Biochemist: The target is a YbjN domain-containing protein from Schaalia: MWFRKKADAAEVTMPVTLDRLEEAMKRKEWSYERHENYLSSIFESFGTVIELGSENRFFSVYVWSSAYYDDGSRFDEALAWAEQWNENTIFGTARPYVDDDGDLMMRVDTSMLTLSGLSDEQLDEFLDIAIACGVQAVDAYVKDLGIEEKRRSESDD

The starting design is a 91-residue minibinder: SKSEYFEYIFKQLKKFFIYFINEFGDDYGLDVEEIIELISDAKSAEELDAILLKVAKKVNETSKKFTEEQIFLNVLAAKVEIYIEDQKKNS

Predicted structure:
């Protein structure tokens, strides 16, 4: 008597949900806070938000640097950087913005369409790529513009 | 202008898609010349999305593991969907 293991088993795909994204964070042992419709994490050099898109057709990984300018005077320089970055890579769309505190931030968005759902392995792999590419982008931004790092949690006003 | 911005982004989406087809199309048994012509002739993001979903289905059917090519297509597809949503907000 013998039994067959799942050496050739097809990956089971299921819809991406916030619960499944949270379980992926747990599998990766990444710290996070769960909110009603998104997950957030703040690390020393970057922050991230993970949320579901319109009608759960895609999900998005937002990454931003903890380094920033404290006013919008360099917005055009940041925009020129982002435009050049965005022309050269599909992984991550950089967009500068001025937040409610008047700080000039750079956010990098990576989204993935989930046509028929994802397996847990696929979900874990995409999250690794989206975070790595997002971090690479914001690190390049900080380096290219020579930004002195200021941690957002230390500058609470 | 908004119209010039949207036309620029649409051209960039086509560029990324054509790049994928040139680099990987043969690996998945796609007719590279035919698909590039369809992409080039697409007049709207909805037409581009339709082509992209058919290509993504073929790539997914051929692969047994989630690959960089599948990730590329699904990221591109999300960018097209976001473009469509943005275009509707600004029409």
């Amino acid at each position: 008597m013998w039994f067959r293991k799942k050496a050739d088993a097809a990956e089971v795909t299921m819809p991406v949900t916030l619960d499944r994204l949270e379980e992926a964070m747990k599998r990766k042992e990444w710290s996070y806070e769960r909110h009603e419709n998104y997950l957030s994490s703040i690390f020393e050099s970057f922050g991230t938000v993970i949320e579901l898109g319109s009608e759960n057709r895609f999900f998005s990984v937002y990454v931003w640097s903890s380094a920033y300018y404290d006013d919008g005077s360099r917005f055009d320089e940041a925009l020129a950087w982002a435009e050049q970055w965005n022309e050269n890579t599909i992984f991550g769309t950089a967009r500068p913005y001025v937040d409610d505190d008047g700080d000039l931030m750079m956010r990098v968005d990576t989204s993935m369409l989930t046509l028929s759902g994802l397996s847990d392995e696929q979900l874990d792999e995409f999250l690794d790529i989206a975070i790595a590419c997002g971090v690479q982008a914001v690190d390049a931004y900080v380096k290219d513009l020579g930004i002195e790092e200021k941690r957002r949690s230390e500058s609470d006003d | 202008s908004k119209s010039e911005y949207f036309e620029y982004i649409f051209k960039q989406l086509k560029k990324f898609f054509i790049y994928f087809i040139n680099e990987f199309g043969d690996d998945y048994g796609l007719d590279v010349e035919e698909i590039i012509e369809l992409i080039s002739d697409a007049k709207s993001a909805e037409e581009l999305d339709a082509i992209l979903l058919k290509v993504a289905k073929k790539v997914n059917e051929t692969s047994k593991k989630f690959t960089e090519e599948q990730i590329f297509l699904n990221v591109l597809a999300a960018k097209v969907e976001i473009y469509i949503e943005d275009q509707k907000k600004n029409s």

Where do they meet?

Structural biologist: The binder's fourth helix lies across target Ile90, Phe91, Met112 and Leu113, reaching target Arg57 and Phe58. Its first helix meets target Glu87, Thr89 and Ile90. All structures and outcomes here are computed rather than measured, and real binding may differ.

Biochemist: What happens when the binder carries p.Phe72Leu, p.Ala77Ile and p.Ala78Gly?

Structural biologist: In helix four, Phe72 touches target Ile90 and Phe91, Ala77 target Leu113, and Ala78 the target strand from Ser111 to Leu113. The candidate scores far below the start, with no reliable placement. Glycine may weaken the helix, though the mutations cannot be separated.

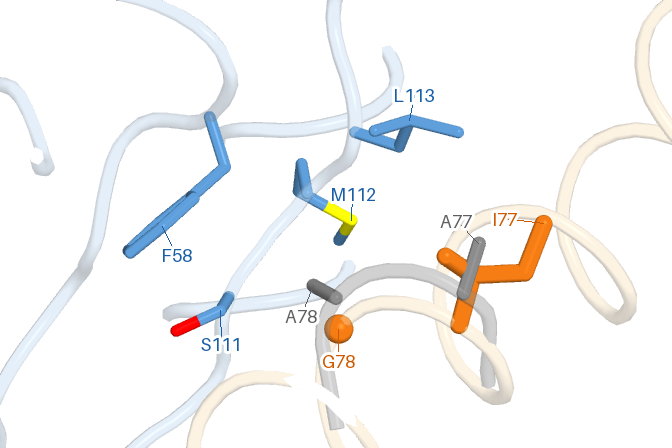
Mutations p.Ala78Gly and p.Ala77Ile near target Ser111, Met112 and Leu113, with old side chains gray, new ones orange and target residues blue. These views use one predicted model apiece and draw its polar contacts as dashes; the text follows the consensus of the predictions, so the two can differ.

Biochemist: And p.Phe16Val with p.Ala77Met?

Structural biologist: Phe16, in helix one, rests against target Thr89 and Ile90, and Ala77 against target Leu113. The prediction is essentially unchanged, so the start stays. Valine keeps only target Ile90 and methionine keeps target Leu113, suggesting some tolerance at both positions.

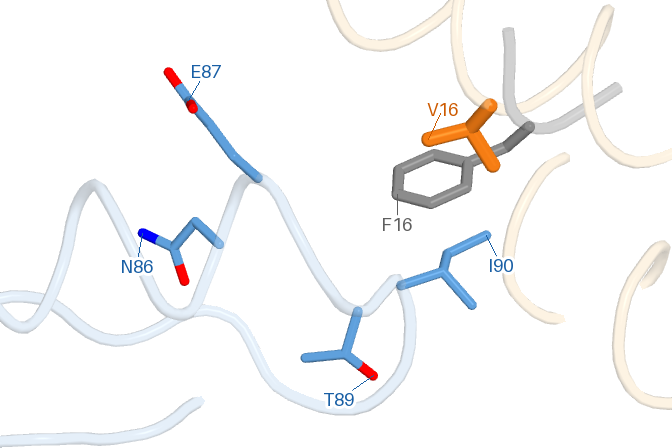
Mutation p.Phe16Val beside target Thr89 and Ile90.

Biochemist: What about p.Phe16Arg with p.Asn74Tyr?

Structural biologist: Phe16 covers target Thr89 and Ile90; Asn74, in helix four, touches target Met112 and shares a backbone hydrogen bond with target Leu113. This is a predicted loss. Tyrosine adds target Leu115, while arginine bonds to the target backbone at Asn86 and Thr89, perhaps a poor exchange for nonpolar packing.

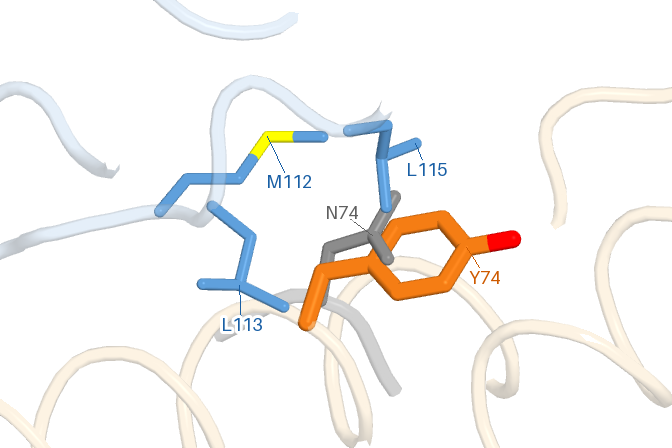
Mutation p.Asn74Tyr with target Met112, Leu113 and Leu115.

Biochemist: How do p.Ala77Lys, p.Lys79Phe and p.Ile82Pro fare?

Structural biologist: Along helix four, Ala77 meets target Leu113, Lys79 hydrogen-bonds to target Thr93 and the Ile90 backbone, and Ile82 touches target Phe58. The candidate comes out far behind in the prediction, without a dependable binding mode. Proline probably disrupts the helix, and phenylalanine cannot make lysine's bonds.

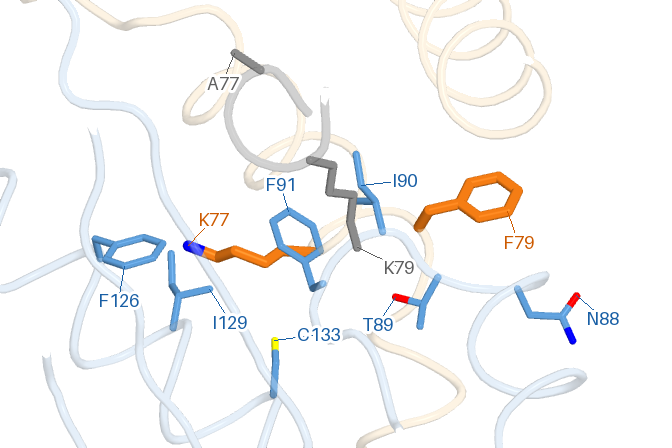
Mutations p.Ala77Lys and p.Lys79Phe, overlaid on the earlier pose, with target Ile90 and Phe91.

Biochemist: And p.Val75Tyr with p.Ala77Phe?

Structural biologist: Val75, in helix four, sits against target Ile90 and Phe91, and Ala77 against target Leu113. The predicted loss is large and the placement uncertain. Two added rings may overcrowd this face.

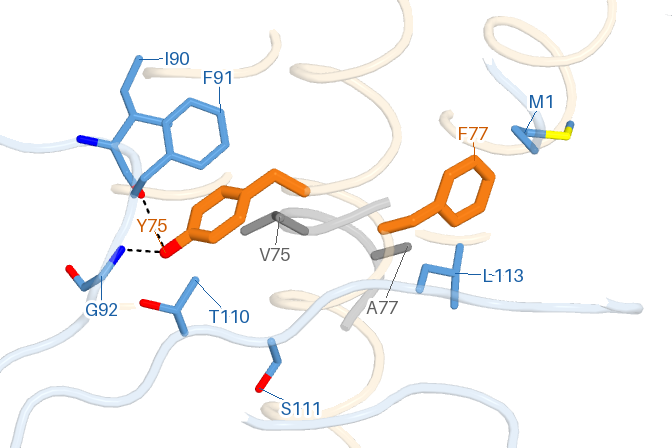
Mutations p.Val75Tyr and p.Ala77Phe near target Ile90, Phe91 and Leu113.

Biochemist: How about p.Asn74Glu and p.Glu81Gln?

Structural biologist: Asn74 bonds to target Leu113 through the backbone, and Glu81, in helix four, forms a salt bridge with target Arg57. The change is computed to be unfavorable, so the start remains the running best. Both interactions disappear, and Glu74 touches target Trp2 and Met112. Binder Glu85 takes over the bridge, apparently without compensating.

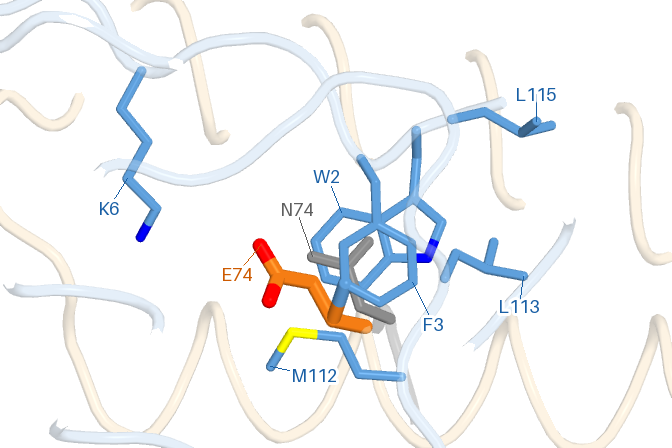
Mutation p.Asn74Glu near target Trp2, Met112 and Leu113.

Biochemist: What do p.Leu53Ile and p.Ile71Tyr do?

Structural biologist: Leu53, in helix three, grazes target Leu115; Ile71, in helix four, contacts target Phe91 and Ile129. The pair scores above the start and becomes the running best. The binder shifts, its Val75 also reaches target Phe126, and Ile53 has no steady contact. Tyr71 keeps both partners, adds target Met112, Leu118 and Phe126, and hydrogen-bonds to target Glu125 and the Gln122 backbone. Its ring likely fills a hydrophobic hollow whose polar rim suits the hydroxyl, though neither mutation is tried alone.

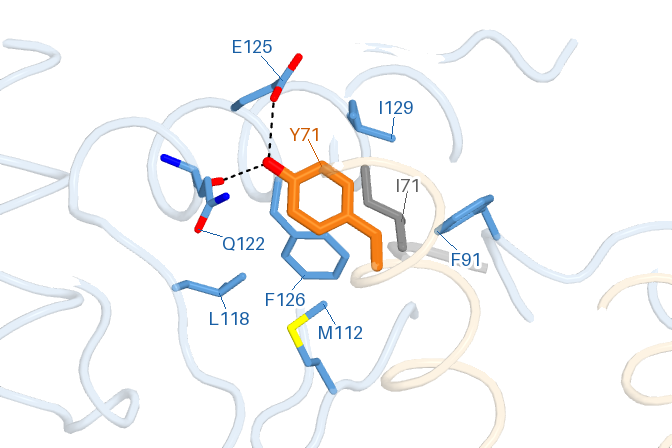
Mutation p.Ile71Tyr among target Phe91, Gln122, Glu125 and Phe126.

Biochemist: What about adding p.Phe66Leu and p.Glu68Pro?

Structural biologist: Neither loop residue Phe66 nor Glu68, in helix four, now holds a steady contact. The candidate scores below the running best. The pose moves, with Leu66 meeting target Gln122 and Pro68 brushing target Phe3; these contacts do not explain the loss.

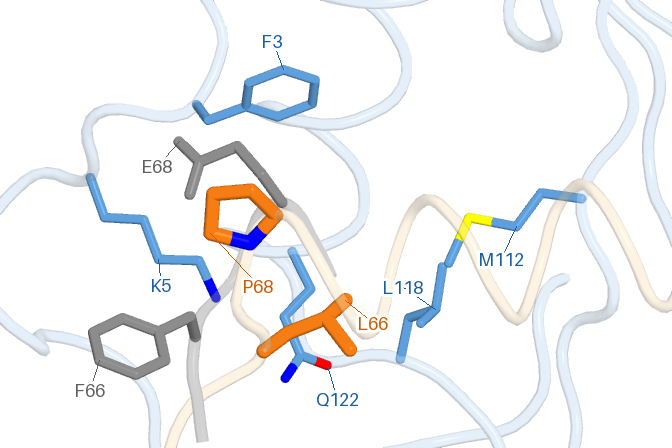
Mutations p.Phe66Leu and p.Glu68Pro near target Phe3 and Gln122, with the old binder overlaid on the new pose.

Biochemist: And p.Ile9Glu, p.Gln12Arg and p.Phe16Trp?

Structural biologist: In helix one, Ile9 has no regular partner, Gln12 touches target Glu87, and Phe16 spans target Asn88 to Ile90. This predicted gain becomes the running best. In a shifted pose, Arg12 bonds to the target Asn86 backbone and Trp16 covers target Thr89 and Ile90, while Glu9 stays unengaged. Longer reach and a broader ring may both help.

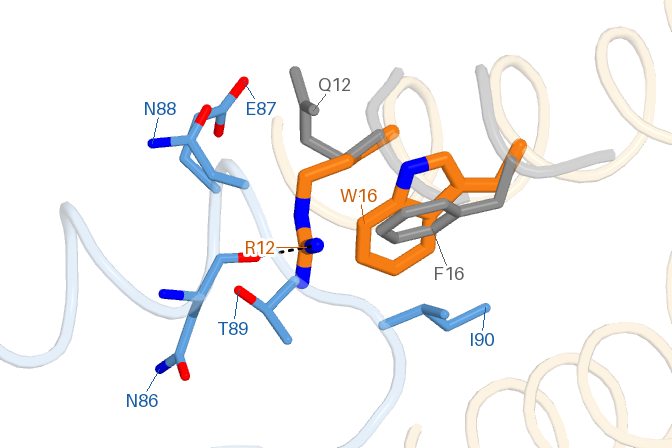
Mutations p.Phe16Trp and p.Gln12Arg along target Asn86 to Ile90.

Biochemist: How about p.Tyr8Lys with p.Phe72Gln?

Structural biologist: Tyr8, in helix one, hydrogen-bonds to target Glu87; Phe72 lies on target Ile90 and Phe91. The pair is predicted to stabilize the complex and is kept. Lys8 makes no steady contact and Gln72 retains only target Phe91, so the contacts leave this gain unexplained.

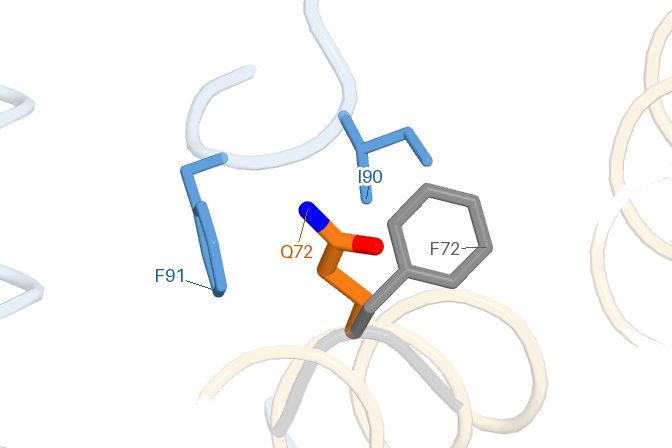
Mutation p.Phe72Gln beside target Ile90 and Phe91.

Biochemist: And p.Asn74Tyr with p.Val75Thr?

Structural biologist: Asn74 meets target Met112 and Leu113, and Val75 target Ile90, Phe91 and Phe126. The result is a predicted loss. Tyrosine again adds target Leu115; threonine bonds to the target Ser111 backbone but loses target Phe126. A hydroxyl may suit this nonpolar spot poorly.

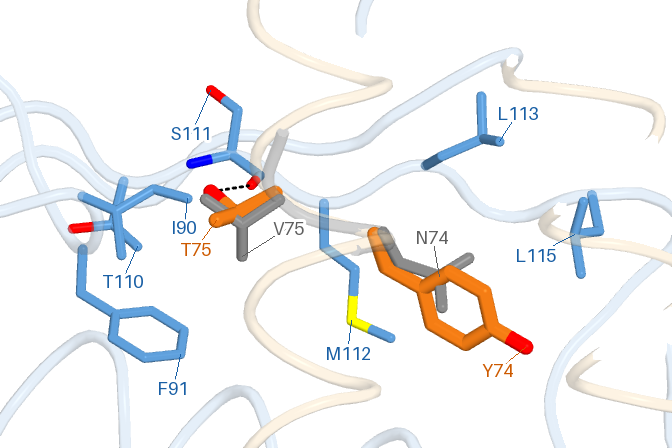
Mutations p.Val75Thr and p.Asn74Tyr near target Phe91, Ser111 and Leu115.

Biochemist: What follows from p.Lys15Arg and p.Ala56Asn?

Structural biologist: Lys15, in helix one, lacks a steady partner; Ala56, in helix three, grazes target Leu113. The candidate scores far below the running best. Arg15 gains a salt bridge to target Glu87, Asn56 still grazes, and binder Glu81 loses packing against target Arg57. That hardly accounts for so large a drop.

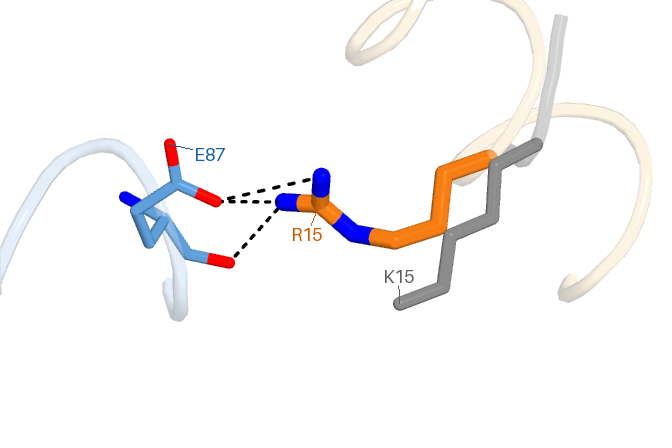
Mutation p.Lys15Arg beside target Glu87.

Biochemist: And p.Ser63Asp, p.Glu68Pro and p.Val75Thr?

Structural biologist: Loop residue Ser63 has no lasting contact, Glu68 now touches target Phe91, and Val75 meets target Ile90, Phe91 and Phe126. This comes out behind in the prediction. Asp63 brushes target Gln122, Pro68 only skims target Phe91, and threonine again trades target Phe126 for a backbone bond, which may be the shared weakness.

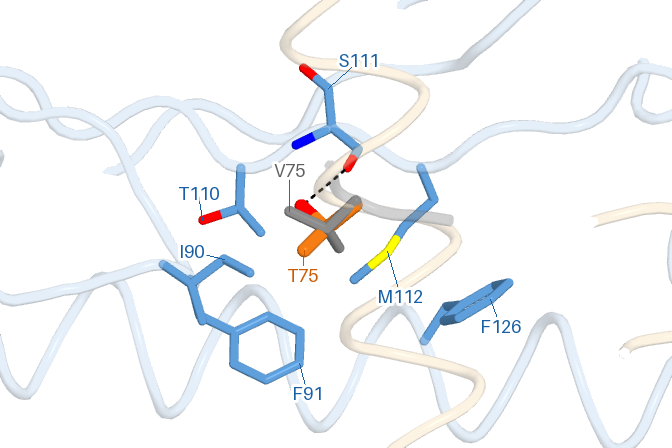
Mutation p.Val75Thr among target Ile90, Phe91, Ser111 and Phe126.

Biochemist: What about p.Ala56Asn, p.Ser63Asp and p.Ala77Gly?

Structural biologist: Both alanines meet target Leu113, Ala56 only lightly, while Ser63 is unengaged. The set is computed to be unfavorable. Asn56 and Gly77 make only glancing contacts, Asp63 has no steady one, and binder Asp49 loses its bridge to target Arg57. Removing the methyl at 77 may cost packing and helix stability.

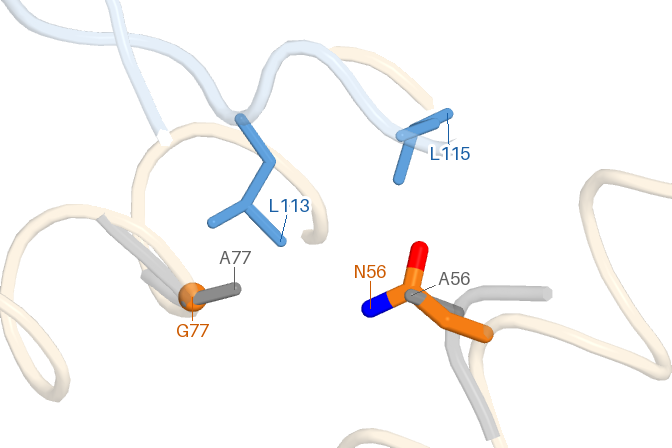
Mutations p.Ala56Asn and p.Ala77Gly near target Leu113 and Leu115.

Biochemist: And p.Arg12His with p.Lys79Val?

Structural biologist: Arg12 bonds to the target Asn86 backbone, and Lys79 to target Thr93 and the Ile90 backbone. The pair is predicted to destabilize the complex greatly. The binder shifts, leaving His12 against target Glu87 and Val79 scarcely reaching target Thr93. The shorter side chains lose those hydrogen bonds, a likely cause.

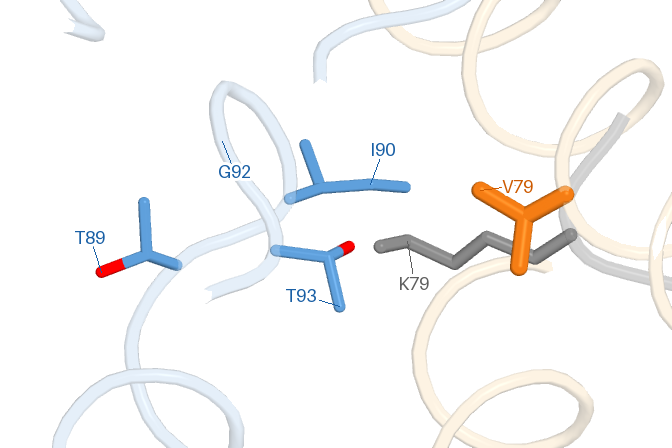
Mutation p.Lys79Val near target Ile90 and Thr93.

Biochemist: Which design is best overall?

Structural biologist: The one combining p.Tyr8Lys, p.Ile9Glu, p.Gln12Arg, p.Phe16Trp, p.Leu53Ile, p.Ile71Tyr and p.Phe72Gln. It scores far above the start, with a confidently predicted interface: SKSEYFEKEFKRLKKWFIYFINEFGDDYGLDVEEIIELISDAKSAEELDAILIKVAKKVNETSKKFTEEQYQLNVLAAKVEIYIEDQKKNS

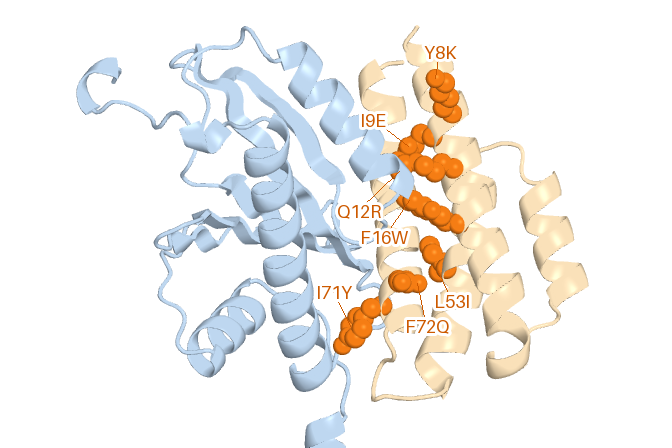
The final complex, with the target pale blue, the binder pale orange and side chains differing from the start as orange spheres.

Biochemist: What does this target want from a binder?

Structural biologist: The predictions favor a helix with Tyr71 reaching between target Phe91 and Glu125, nonpolar Val75 against target Ile90 and Phe126, and Asn74, Ala77 and Ala78 fitting closely along the target strand around Met112. Around these, they favor long hydrogen-bond donors at binder positions 12 and 79, an aromatic at 16, and acidic groups near target Arg57. Since mutations come in groups, single-position lessons remain inferences. The predictions disfavor glycine or proline in helix four, bulky or polar replacements for binder Val75, asparagine at 56, and giving up binder Asn74 or Lys79.